The target is an elongation factor EFG domain-containing protein.

Target sequence: MDVDTITAGDLFIVAGIEEVEVGDTLADSENPVALPRLEVDEPVLRMSFSVNTSPFAGREGDYVTSRHLRDRLAREVLGNVSIKLRDTDSPDVIEVAGRGELQLAVLIENMRREGYELQVSRPEVITREVDGKTHEPFERGTVDVPDEYVGAVTQALAPRRGRIVDMRQGDPGRTIMHFHAPSRGLIGFRSLLLTVTRGTALVHQSFAGFDAWAGEVPHRMGGAMIADRIGPVTAYALDNLQLRGTLFVEPGDEVYEGMVVGECARSEEMVVNAVRAKEKTNIRTHSHDDGVKLAAPVIHSLESAIEWIADDELVEITPKSIRIRKRWLGLEDRRRANKKG

Starting binder sequence: FRNSKRPGEVVESVQIVFLAENGKPLKYLEYKATEVLKKLRKAVADLELTDDGLEKLKRQIAKSIETGDGLKFIIDSKKYGKIEVFTAVFFEP

Backbone model:
């Protein structure tokens, strides 16, 4: 029922106001009085969303331009008060800020399913300065886990600068662990816990204010294994490379120069040829050469990829593919970028 | 593994978690890095550690503070058998 007037305490629906946000005040047209705006929790993480610039750009998605990207993100902000956008110096790059990694990952996955191609950077926390010292967001949370996995959870928290603040018995055979940790240390934490507890961990976390910078939080051990050329991955190439680290690709996958195809056992990155073919002059044996054995690769999901990459890397997202790449695809461009800092 | 402590960083405190062999929590402690070794024997008296267990605990806590790394190790207790121990360090702001 449409009505011309309402009184205090009435429930109503209004249409036709073009620029209104959650938290705004609607007031009497003759005696307007603004109420304090409803506050929404501040964003704690940011990521760069950019147009897909990989050599495979445009192969899979319907929406591949900066205008497509900007229009889609603008619509997201209208429906989601906790996401903020900021333009950058590049028309192809938009900074997106949100409450947490999961929220941003869901946005990316939705865009992916809608037919978008894009690239995203590693999530960064949004810091504050307090008395000249850097502060970062912290979170308070719980892990409910079978007793046999309490050690694994404890070990997972330590390098992430997580502080255990209480442990108590939950349901029989389970422990509830309370923790306080920097948001930065909790990137990838839920995923790791589900893996190490075989899916039995229940994790809850919420924003708990800002506190002093907690120090170094290591997120990966090895350097990137970087493809030096475009082409299909061969089993022959991977047979050698698997000795030097963990592979992210399988034979037959297409790769390009600057794509990350694995993680080195050592911390230093290396440039590799993942498409090397066996020379055709090998006449020794056909029937005895079927024994190339490859370790199972780590195939990154969207979440695992954004949790894994370094600051000089991007995740390329297409409707059918998740690829990790260096920000600068060419070796000389990477050397110039590293030289400038 | 690289030492997590950067030049100029000072470990302010250390948290120590003690678990029974089945994962059940036995104790957790947090002390300033400058106090922990002085207070440790009394703090863990109820765990009834062997002499070797207590000595290993002291050595590993000192190592954790020196390097800035969290450590995982096992100590022996007359009461509980094997105890898993985890350390975590926290730096001055």
């Amino acid at each position: 029922m449409d009505v011309d007037t309402i009184t205090a305490g009435d429930l109503f629906i209004v249409a036709g106001i073009e620029e209104v946000e959650v938290g705004d005040t609607l007031a009497d047209s003759e005696n307007p009085v603004a109420l304090p705006r409803l506050e929404v929790d501040e964003p704690v993480l940011r990521m760069s969303f950019s147009v897909n610039t990989s050599p495979f750009a445009g192969r899979e998605g319907d929406y591949v331009t900066s205008r497509h990207l900007r229009d889609r993100l603008a619509r997201e902000v209208l429906g989601n008060v906790s996401i903020k956008l900021r333009d950058t110096d590049s028309p192809d790059v938009i900074e997106v800020a949100g409450r947490g990694e999961l929220q941003l990952a869901v946005l990316i996955e939705n865009m992916r399913r809608e037919g978008y191609e894009l690239q995203v950077s590693r999530p960064e926390v949004i810091t504050r300065e307090v008395d000249g010292k850097t502060h970062e967001p912290f979170e308070r949370g719980t892990v409910d886990v079978p007793d046999e996995y309490v050690g694994a959870v404890t070990q997972a928290l330590a390098p992430r600068r997580g502080r255990i603040v209480d442990m108590r018995q939950g349901d029989p055979g389970r422990t509830i662990m309370h923790f306080h940790a920097p948001s930065r240390g909790l990137i990838g934490f839920r995923s790791l816990l589900l893996t190490v507890t075989r899916g039995t961990a229940l994790v809850h976390q919420s924003f708990a204010g800002f506190d002093a910078w907690a120090g170094e939080v290591p997120h990966r051990m090895g350097g990137a294994m970087i493809a030096d050329r475009i082409g299909p991955v061969t089993a022959y190439a991977l047979d050698n490379l698997q000795l030097r680290g963990t592979l992210f690709v399988e034979p037959g996958d297409e790769v390009y120069e600057g794509m990350v195809v694995g993680e080195c056992a050592r911390s230093e990155e290396m440039v590799v040829n993942a498409v090397r073919a066996k020379e055709k002059t090998n006449i020794r044996t056909h029937s005895h050469d079927d024994g190339v054995k490859l370790a199972a690769p780590v195939i990154h999901s969207l979440e695992s990829a954004i949790e894994w990459i370094a600051d000089d890397e991007l995740v390329e997202i297409t409707p059918k593919s998740i690829r990790i790449r260096k920000r600068w695809l060419g070796l000389e461009d990477r050397r110039r970028a590293n030289k400038k800092g | 593994f690289r030492n997590s402590k950067r030049p100029g960083e000072v470990v302010e405190s250390v948290q120590i978690v003690f678990l029974a062999e089945n994962g059940k929590p036995l104790k957790y402690l947090e002390y300033k890095a400058t106090e922990v070794l002085k207070k440790l024997r009394k703090a863990v008296a109820d765990l009834e550690l062997t002499d070797d267990g207590l000595e290993k605990l002291k050595r590993q806590i000192a190592k954790s503070i020196e390097t800035g790394d969290g450590l995982k190790f096992i100590i022996d207790s007359k009461k509980y058998g094997k105890i898993e121990v985890f350390t975590a360090v926290f730096f001055e702001p």

All structures and binding effects described here are computed predictions, and none has been measured.

## Design 1: R2S

The mutation R2S, in the binder's N-terminal loop, has a positive predicted effect. Neither the long, charged arginine nor the small, neutral serine keeps a consistent contact with the target, so the contacts do not explain the gain. R2S enters the parent sequence, the best variant so far and the one on which each new design is built.

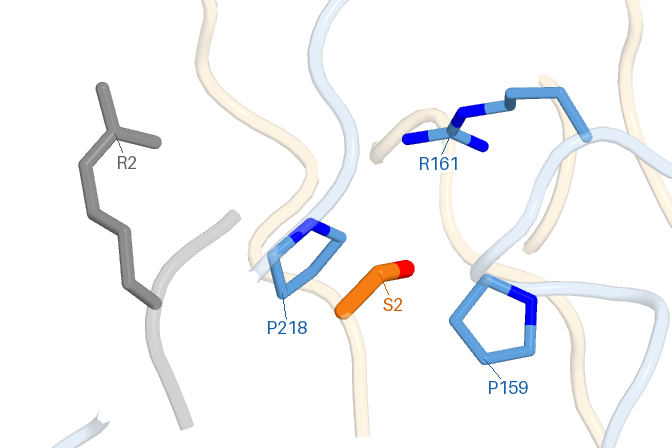
R2S near target P159, R161 and P218, with the old binder overlaid on the new pose, the old side chain in gray, the new one in orange and target residues in blue. Only one of the repeated predictions is pictured each time, with dashes for its possible hydrogen bonds; a bond that most other predictions lack is treated as absent in the text.

## Design 2: P25M+T87L+P93R

Predicted binding is much weaker with P25M+T87L+P93R. In the parent sequence, loop residue P25 rests against target M167 and T175, fourth-strand T87 grazes target A158, and terminal P93 lies on target A212. The mutant cannot be placed on the target with confidence. Exchanging rigid prolines for flexible side chains may loosen the loops, but no single mutation can be blamed. None is kept.

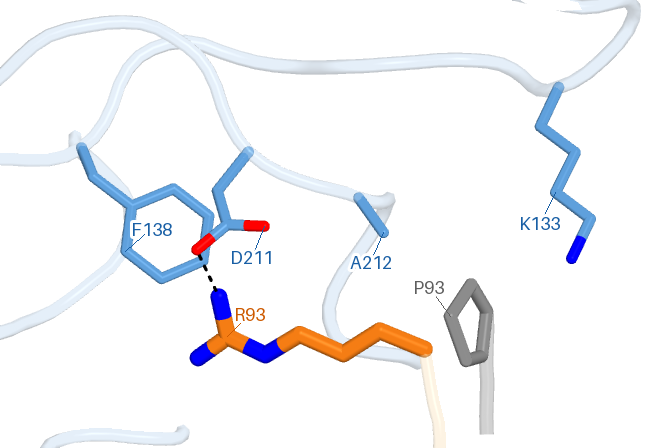
P93R with target K133, F138, D211 and A212.

## Design 3: L19S

L19S, in the binder's first strand, is predicted to destabilize the complex severely. Leucine makes a hydrophobic contact with target V150, whereas serine finds no lasting partner. The binder shifts: its P25 leaves target M167 for D147 and V150, and its S13 gains a hydrogen bond to target R163. Serine is probably too short and polar to cover the valine, and the parent sequence keeps L19.

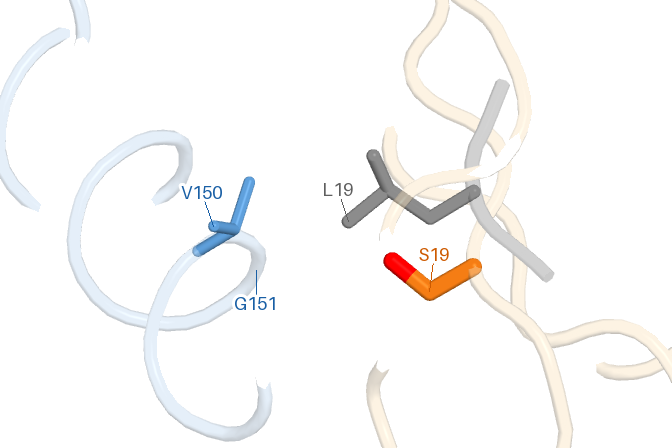
L19S beside target V150 and G151.

## Design 4: F91V

With F91V in the binder's fourth strand, predicted binding is stronger. The phenylalanine lies against target R161, while the smaller valine only brushes target R161, A214 and G215. Lighter contact does not itself account for an improvement. One possibility is that valine, a β-branched residue that favors extended backbones, suits the strand better. F91V joins R2S in the parent sequence.

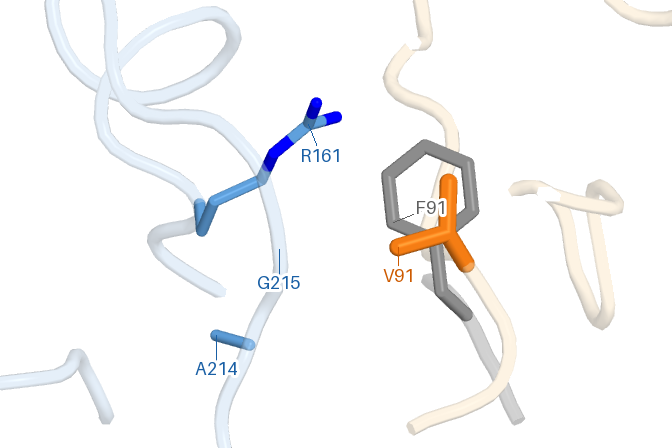
F91V with target R161, A214 and G215.

## Design 5: K24Q

The predicted effect of the binder loop mutation K24Q is negative. In the parent sequence, lysine forms a salt bridge with target D147. Glutamine is polar but uncharged and holds no persistent contact, which suggests that the positive charge is what makes this position useful. K24 is retained.

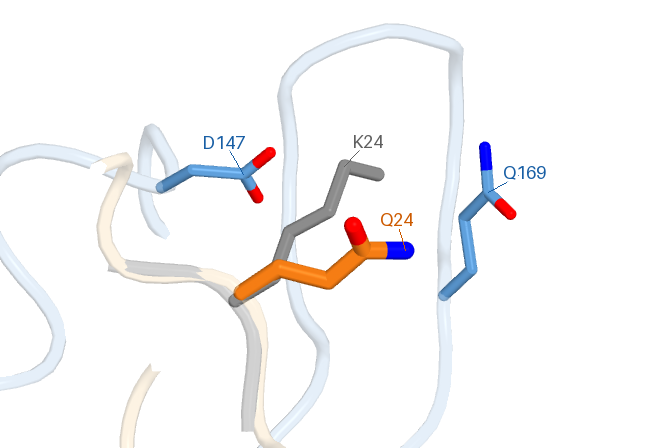
K24Q near target D147 and Q169.

## Design 6: K72R

K72R, in the binder's third strand, leaves predicted binding essentially unchanged. Both side chains are positively charged and both only skim target Q155. Binder K24 adds some packing against target D147, without evident benefit. A conservative exchange at the rim of an interface often matters little, and this one is not carried forward.

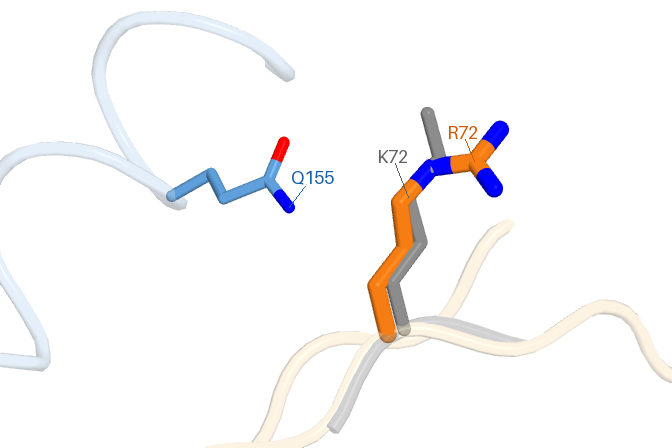
K72R beside target Q155.

## Design 7: F86L

In the binder's fourth strand, F86L has a large negative predicted effect. Phenylalanine spreads across G151, T154 and Q155 on a target helix, but leucine reaches only T154 and Q155. Glycine has no side chain, so it leaves a shallow hollow that a flat ring probably fills better. Binder E9 also loses its hydrogen bond to the backbone of target E216, and new packing by binder F1, Q15 and V17 does not compensate. F86 stays.

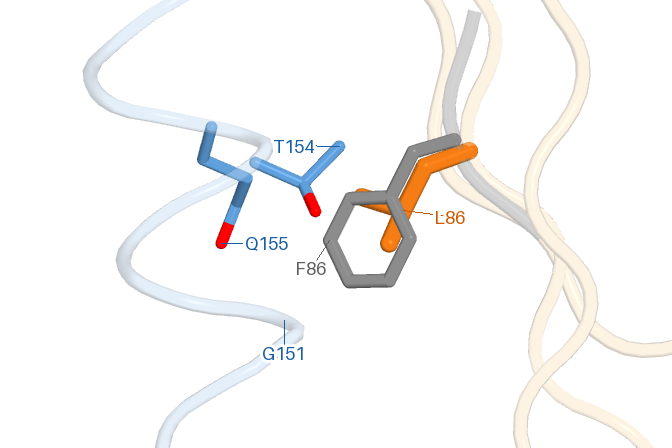
F86L with target G151, T154 and Q155.

## Design 8: E9R

Reversing a charge in the binder's N-terminal loop with E9R makes predicted binding weaker. Glutamate hydrogen-bonds to the backbone of target E216, whereas arginine loses that bond and sits near target R161, another positive charge. Binder R6 also stops packing against target E216, although binder V17 gains contact with target M167. The lost bond and charge repulsion are likely causes, and the mutation is dropped.

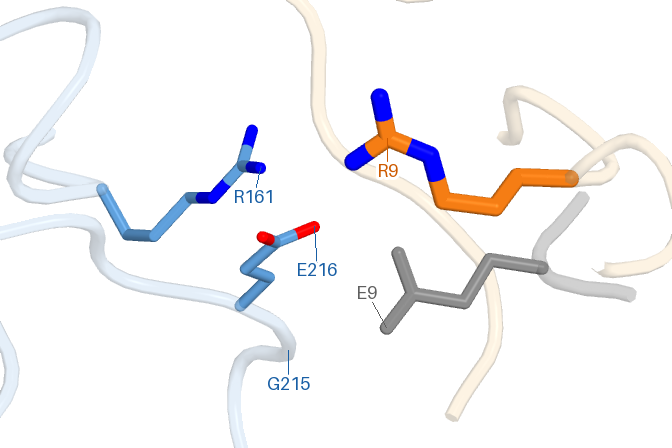
E9R among target R161, G215 and E216.

## Design 9: E30W+V89W+F90Q

The combination E30W+V89W+F90Q is predicted to destabilize the complex greatly. In the parent sequence, second-strand E30 packs and forms a salt bridge with target R163. On the binder's fourth strand, V89 makes a backbone hydrogen bond to target R161, and F90 covers target R161, G162 and R163. No reliable binding arrangement emerges for the mutant. Disturbing so much of one patch may be the cause, though the individual effects cannot be separated. The parent sequence is unchanged.

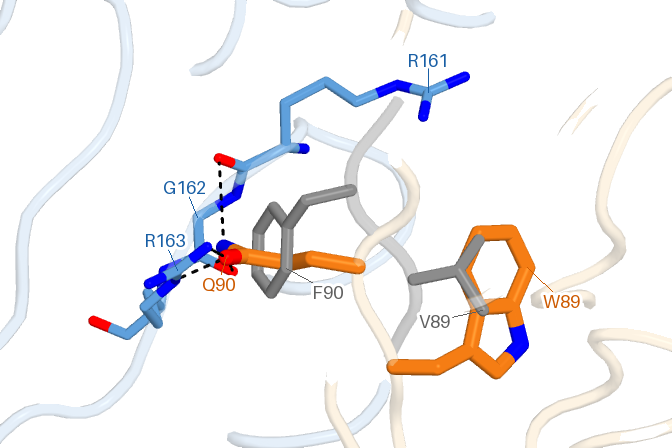
F90Q and V89W with target R161, G162 and R163.

## Design 10: L19W

Predicted binding becomes far weaker when the binder's first strand carries L19W. Leucine sits against target V150, but with tryptophan the binder's placement is too uncertain to assign contacts. The large indole ring may simply not fit. Taken with L19S, this suggests that the site needs a nonpolar side chain of moderate size, and leucine remains.

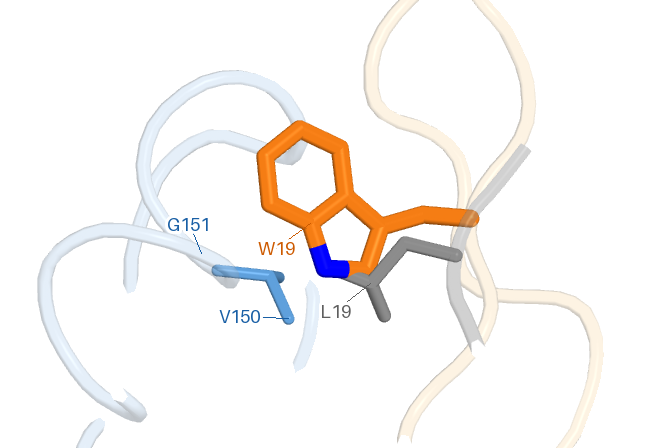
L19W beside target V150 and G151.

## Design 11: Q15H+Y28L+F90D

For Q15H+Y28L+F90D, spanning the binder's first, second and fourth strands, the predicted effect is negative. Q15 packs against target I164 and hydrogen-bonds to its backbone, while histidine leans on target R163 instead. Y28 hydrogen-bonds to target D166 and the V165 backbone; leucine packs along target I164 to M167 but makes neither bond.

At binder position 90, aspartate gives up contact with target R161 and G162 and forms a salt bridge with R163, as binder E30 loses its own. The new ion pair thus seems only to replace an old one. The loss cannot be assigned to any one mutation, and the set is discarded.

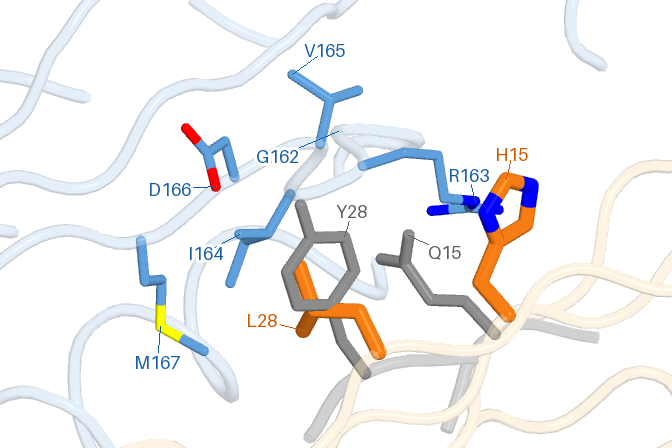
Y28L and Q15H along target residues G162 to M167.

## Design 12: A88F

A88F, in the binder's fourth strand, gives much weaker predicted binding. Alanine touches target A158, and phenylalanine extends to target T154 and L157 as well. However, nearby binder F90 loses its contact with target R161. The rigid ring may be too bulky to sit against the target helix without disturbing its neighbors, so broader contact need not mean a better fit. The mutation is not adopted.

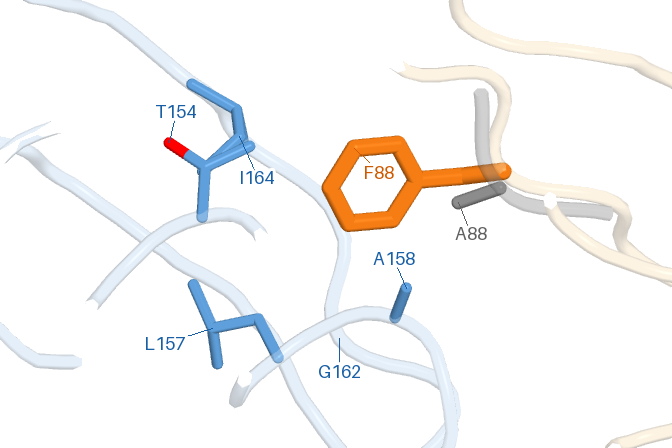
A88F with target T154, L157, A158, G162 and I164.

## Design 13: N22H

The binder loop mutation N22H is predicted to destabilize the complex. Asparagine and histidine both make only glancing contact with target D147 and E148, so the local contacts offer no explanation. Binder P25 does lose its packing against target T175, which may reflect a change in the loop's shape. The parent sequence keeps N22.

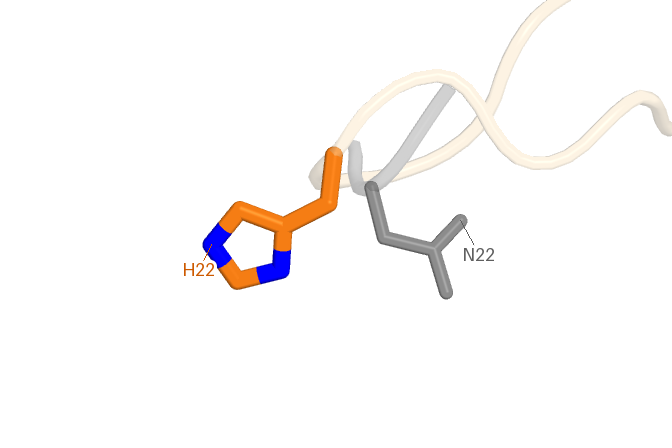
N22H, with no target residue close enough to be drawn.

## Design 14: Q15Y

Placing Q15Y in the binder's first strand has a strongly negative predicted effect. Tyrosine lies against target T154, A158 and R163, giving up glutamine's packing and backbone hydrogen bond with target I164. The binder moves, and although its Y28 and A88 gain contacts, its L19 leaves target V150 and its P25 leaves target T175. Histidine lost the same bond in design 11, so glutamine's slender, flexible amide appears better suited here than a ring. Q15 is retained.

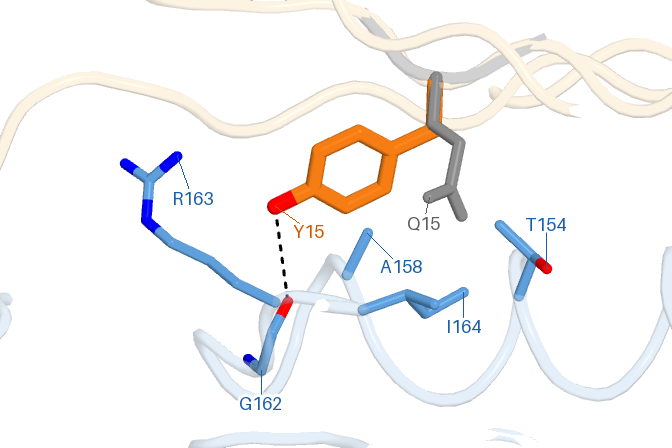
Q15Y near target T154, A158, R163 and I164, with the old binder overlaid on the new pose.

## Design 15: N3Q+F86Y+F90Y

Together, N3Q+F86Y+F90Y make predicted binding far weaker. Binder loop residue 3 moves from target P159 to P218. In the binder's fourth strand, Y86 keeps target G151 and Q155 but loses T154, and Y90 trades target R161 for A158 while hydrogen-bonding to the G162 backbone.

The binder also shifts. Its F1 and V17 gain contacts, but its R6 and E9 lose interactions with target E216, and its L19 separates from target V150. The added hydroxyl groups may be hard to accommodate, although neither is tested alone. All three mutations are set aside.

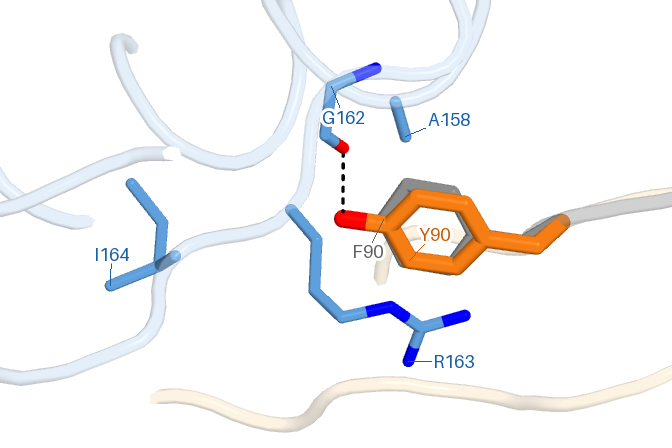
F90Y near target A158, G162, R163 and I164, with the old binder overlaid on the new pose.

## Design 16: Y28L+L40I+A88L

The combination Y28L+L40I+A88L is predicted to stabilize the complex. In the binder's second strand, Y28 packs along target V165, D166 and M167 and hydrogen-bonds to V165 and D166; leucine exchanges all of this for a hydrophobic contact with target I164. In the fourth strand, binder L88 rests on target A158 as alanine did. Binder position 40, in a helix, has no regular contact with the target before or after.

Elsewhere, binder F1 gains packing against target Q155 and A158, and binder Q15 packs against target R163 in place of binder E30. Leucine at 88 may add nonpolar bulk without the crowding suspected for phenylalanine. Yet Y28L also appears in design 11, where predicted binding is weaker, and the credit here belongs to the set. All three mutations enter the parent sequence.

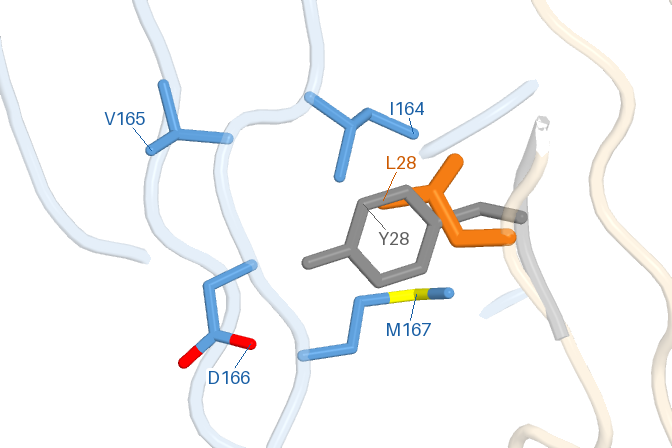
Y28L with target I164, V165, D166 and M167.

## Design 17: E30K

The predicted effect of E30K, a charge reversal in the binder's second strand, is about neutral. Glutamate's salt bridge with target R163 disappears, but lysine hydrogen-bonds to the backbone of target I164 and V165 and packs against V165. Binder S13 gains a hydrogen bond to target R163, while binder E9, K24 and F86 lose interactions with target E216, D147 and Q155, respectively. Gains and losses appear to cancel, and E30 stays.

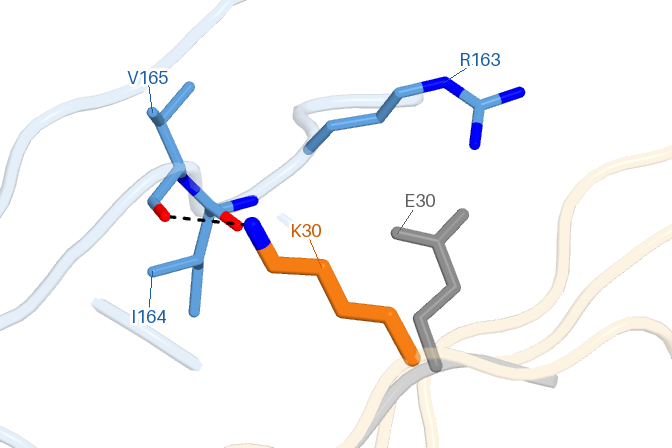
E30K with target R163, I164 and V165.

## What the predictions favor

The best design overall is design 16, which carries R2S+Y28L+L40I+A88L+F91V. Its predicted binding is much stronger than that of the starting binder, and its interface is modelled with confidence.

Final binder sequence: FSNSKRPGEVVESVQIVFLAENGKPLKLLEYKATEVLKKIRKAVADLELTDDGLEKLKRQIAKSIETGDGLKFIIDSKKYGKIEVFTLVFVEP

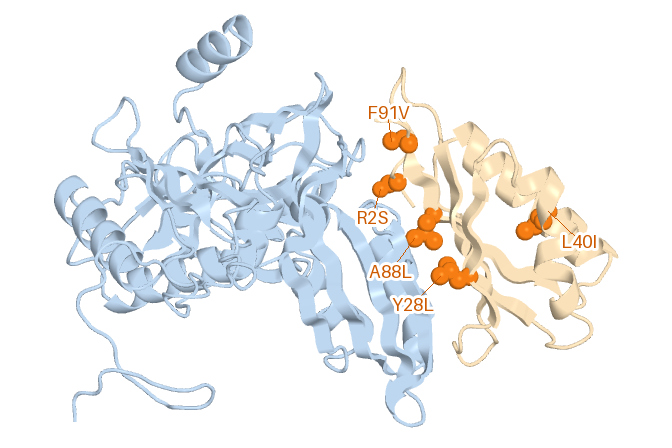
The whole final complex, with the target in pale blue, the binder in pale orange and side chains that differ from the start as orange spheres.

Against the target helix, the predictions favor nonpolar side chains of closely matched size. Binder position 19 prefers leucine over target V150, and position 86 prefers phenylalanine across target G151, T154 and Q155. Position 88, facing target A158, takes alanine or, in combination, leucine, but not phenylalanine.

Along target R161 to M167, the favored binder has glutamine at 15 to bond with the backbone of target I164, and leucine at 28, supported only as part of a set, to pack against the same residue. It also keeps V17, P25, V89 and F90, although none is tested alone. At the rim, the predictions favor lysine at 24 opposite target D147, glutamate at 9 near target R161 and E216, and asparagine at 22. The smaller serine at 2 and valine at 91 help despite making little contact, while position 30 tolerates lysine and position 72 arginine.

The changes to avoid are aromatic rings at binder positions 15, 19 and 88, smaller side chains at 19 and 86, a positive charge at 9 and loss of the charge at 24.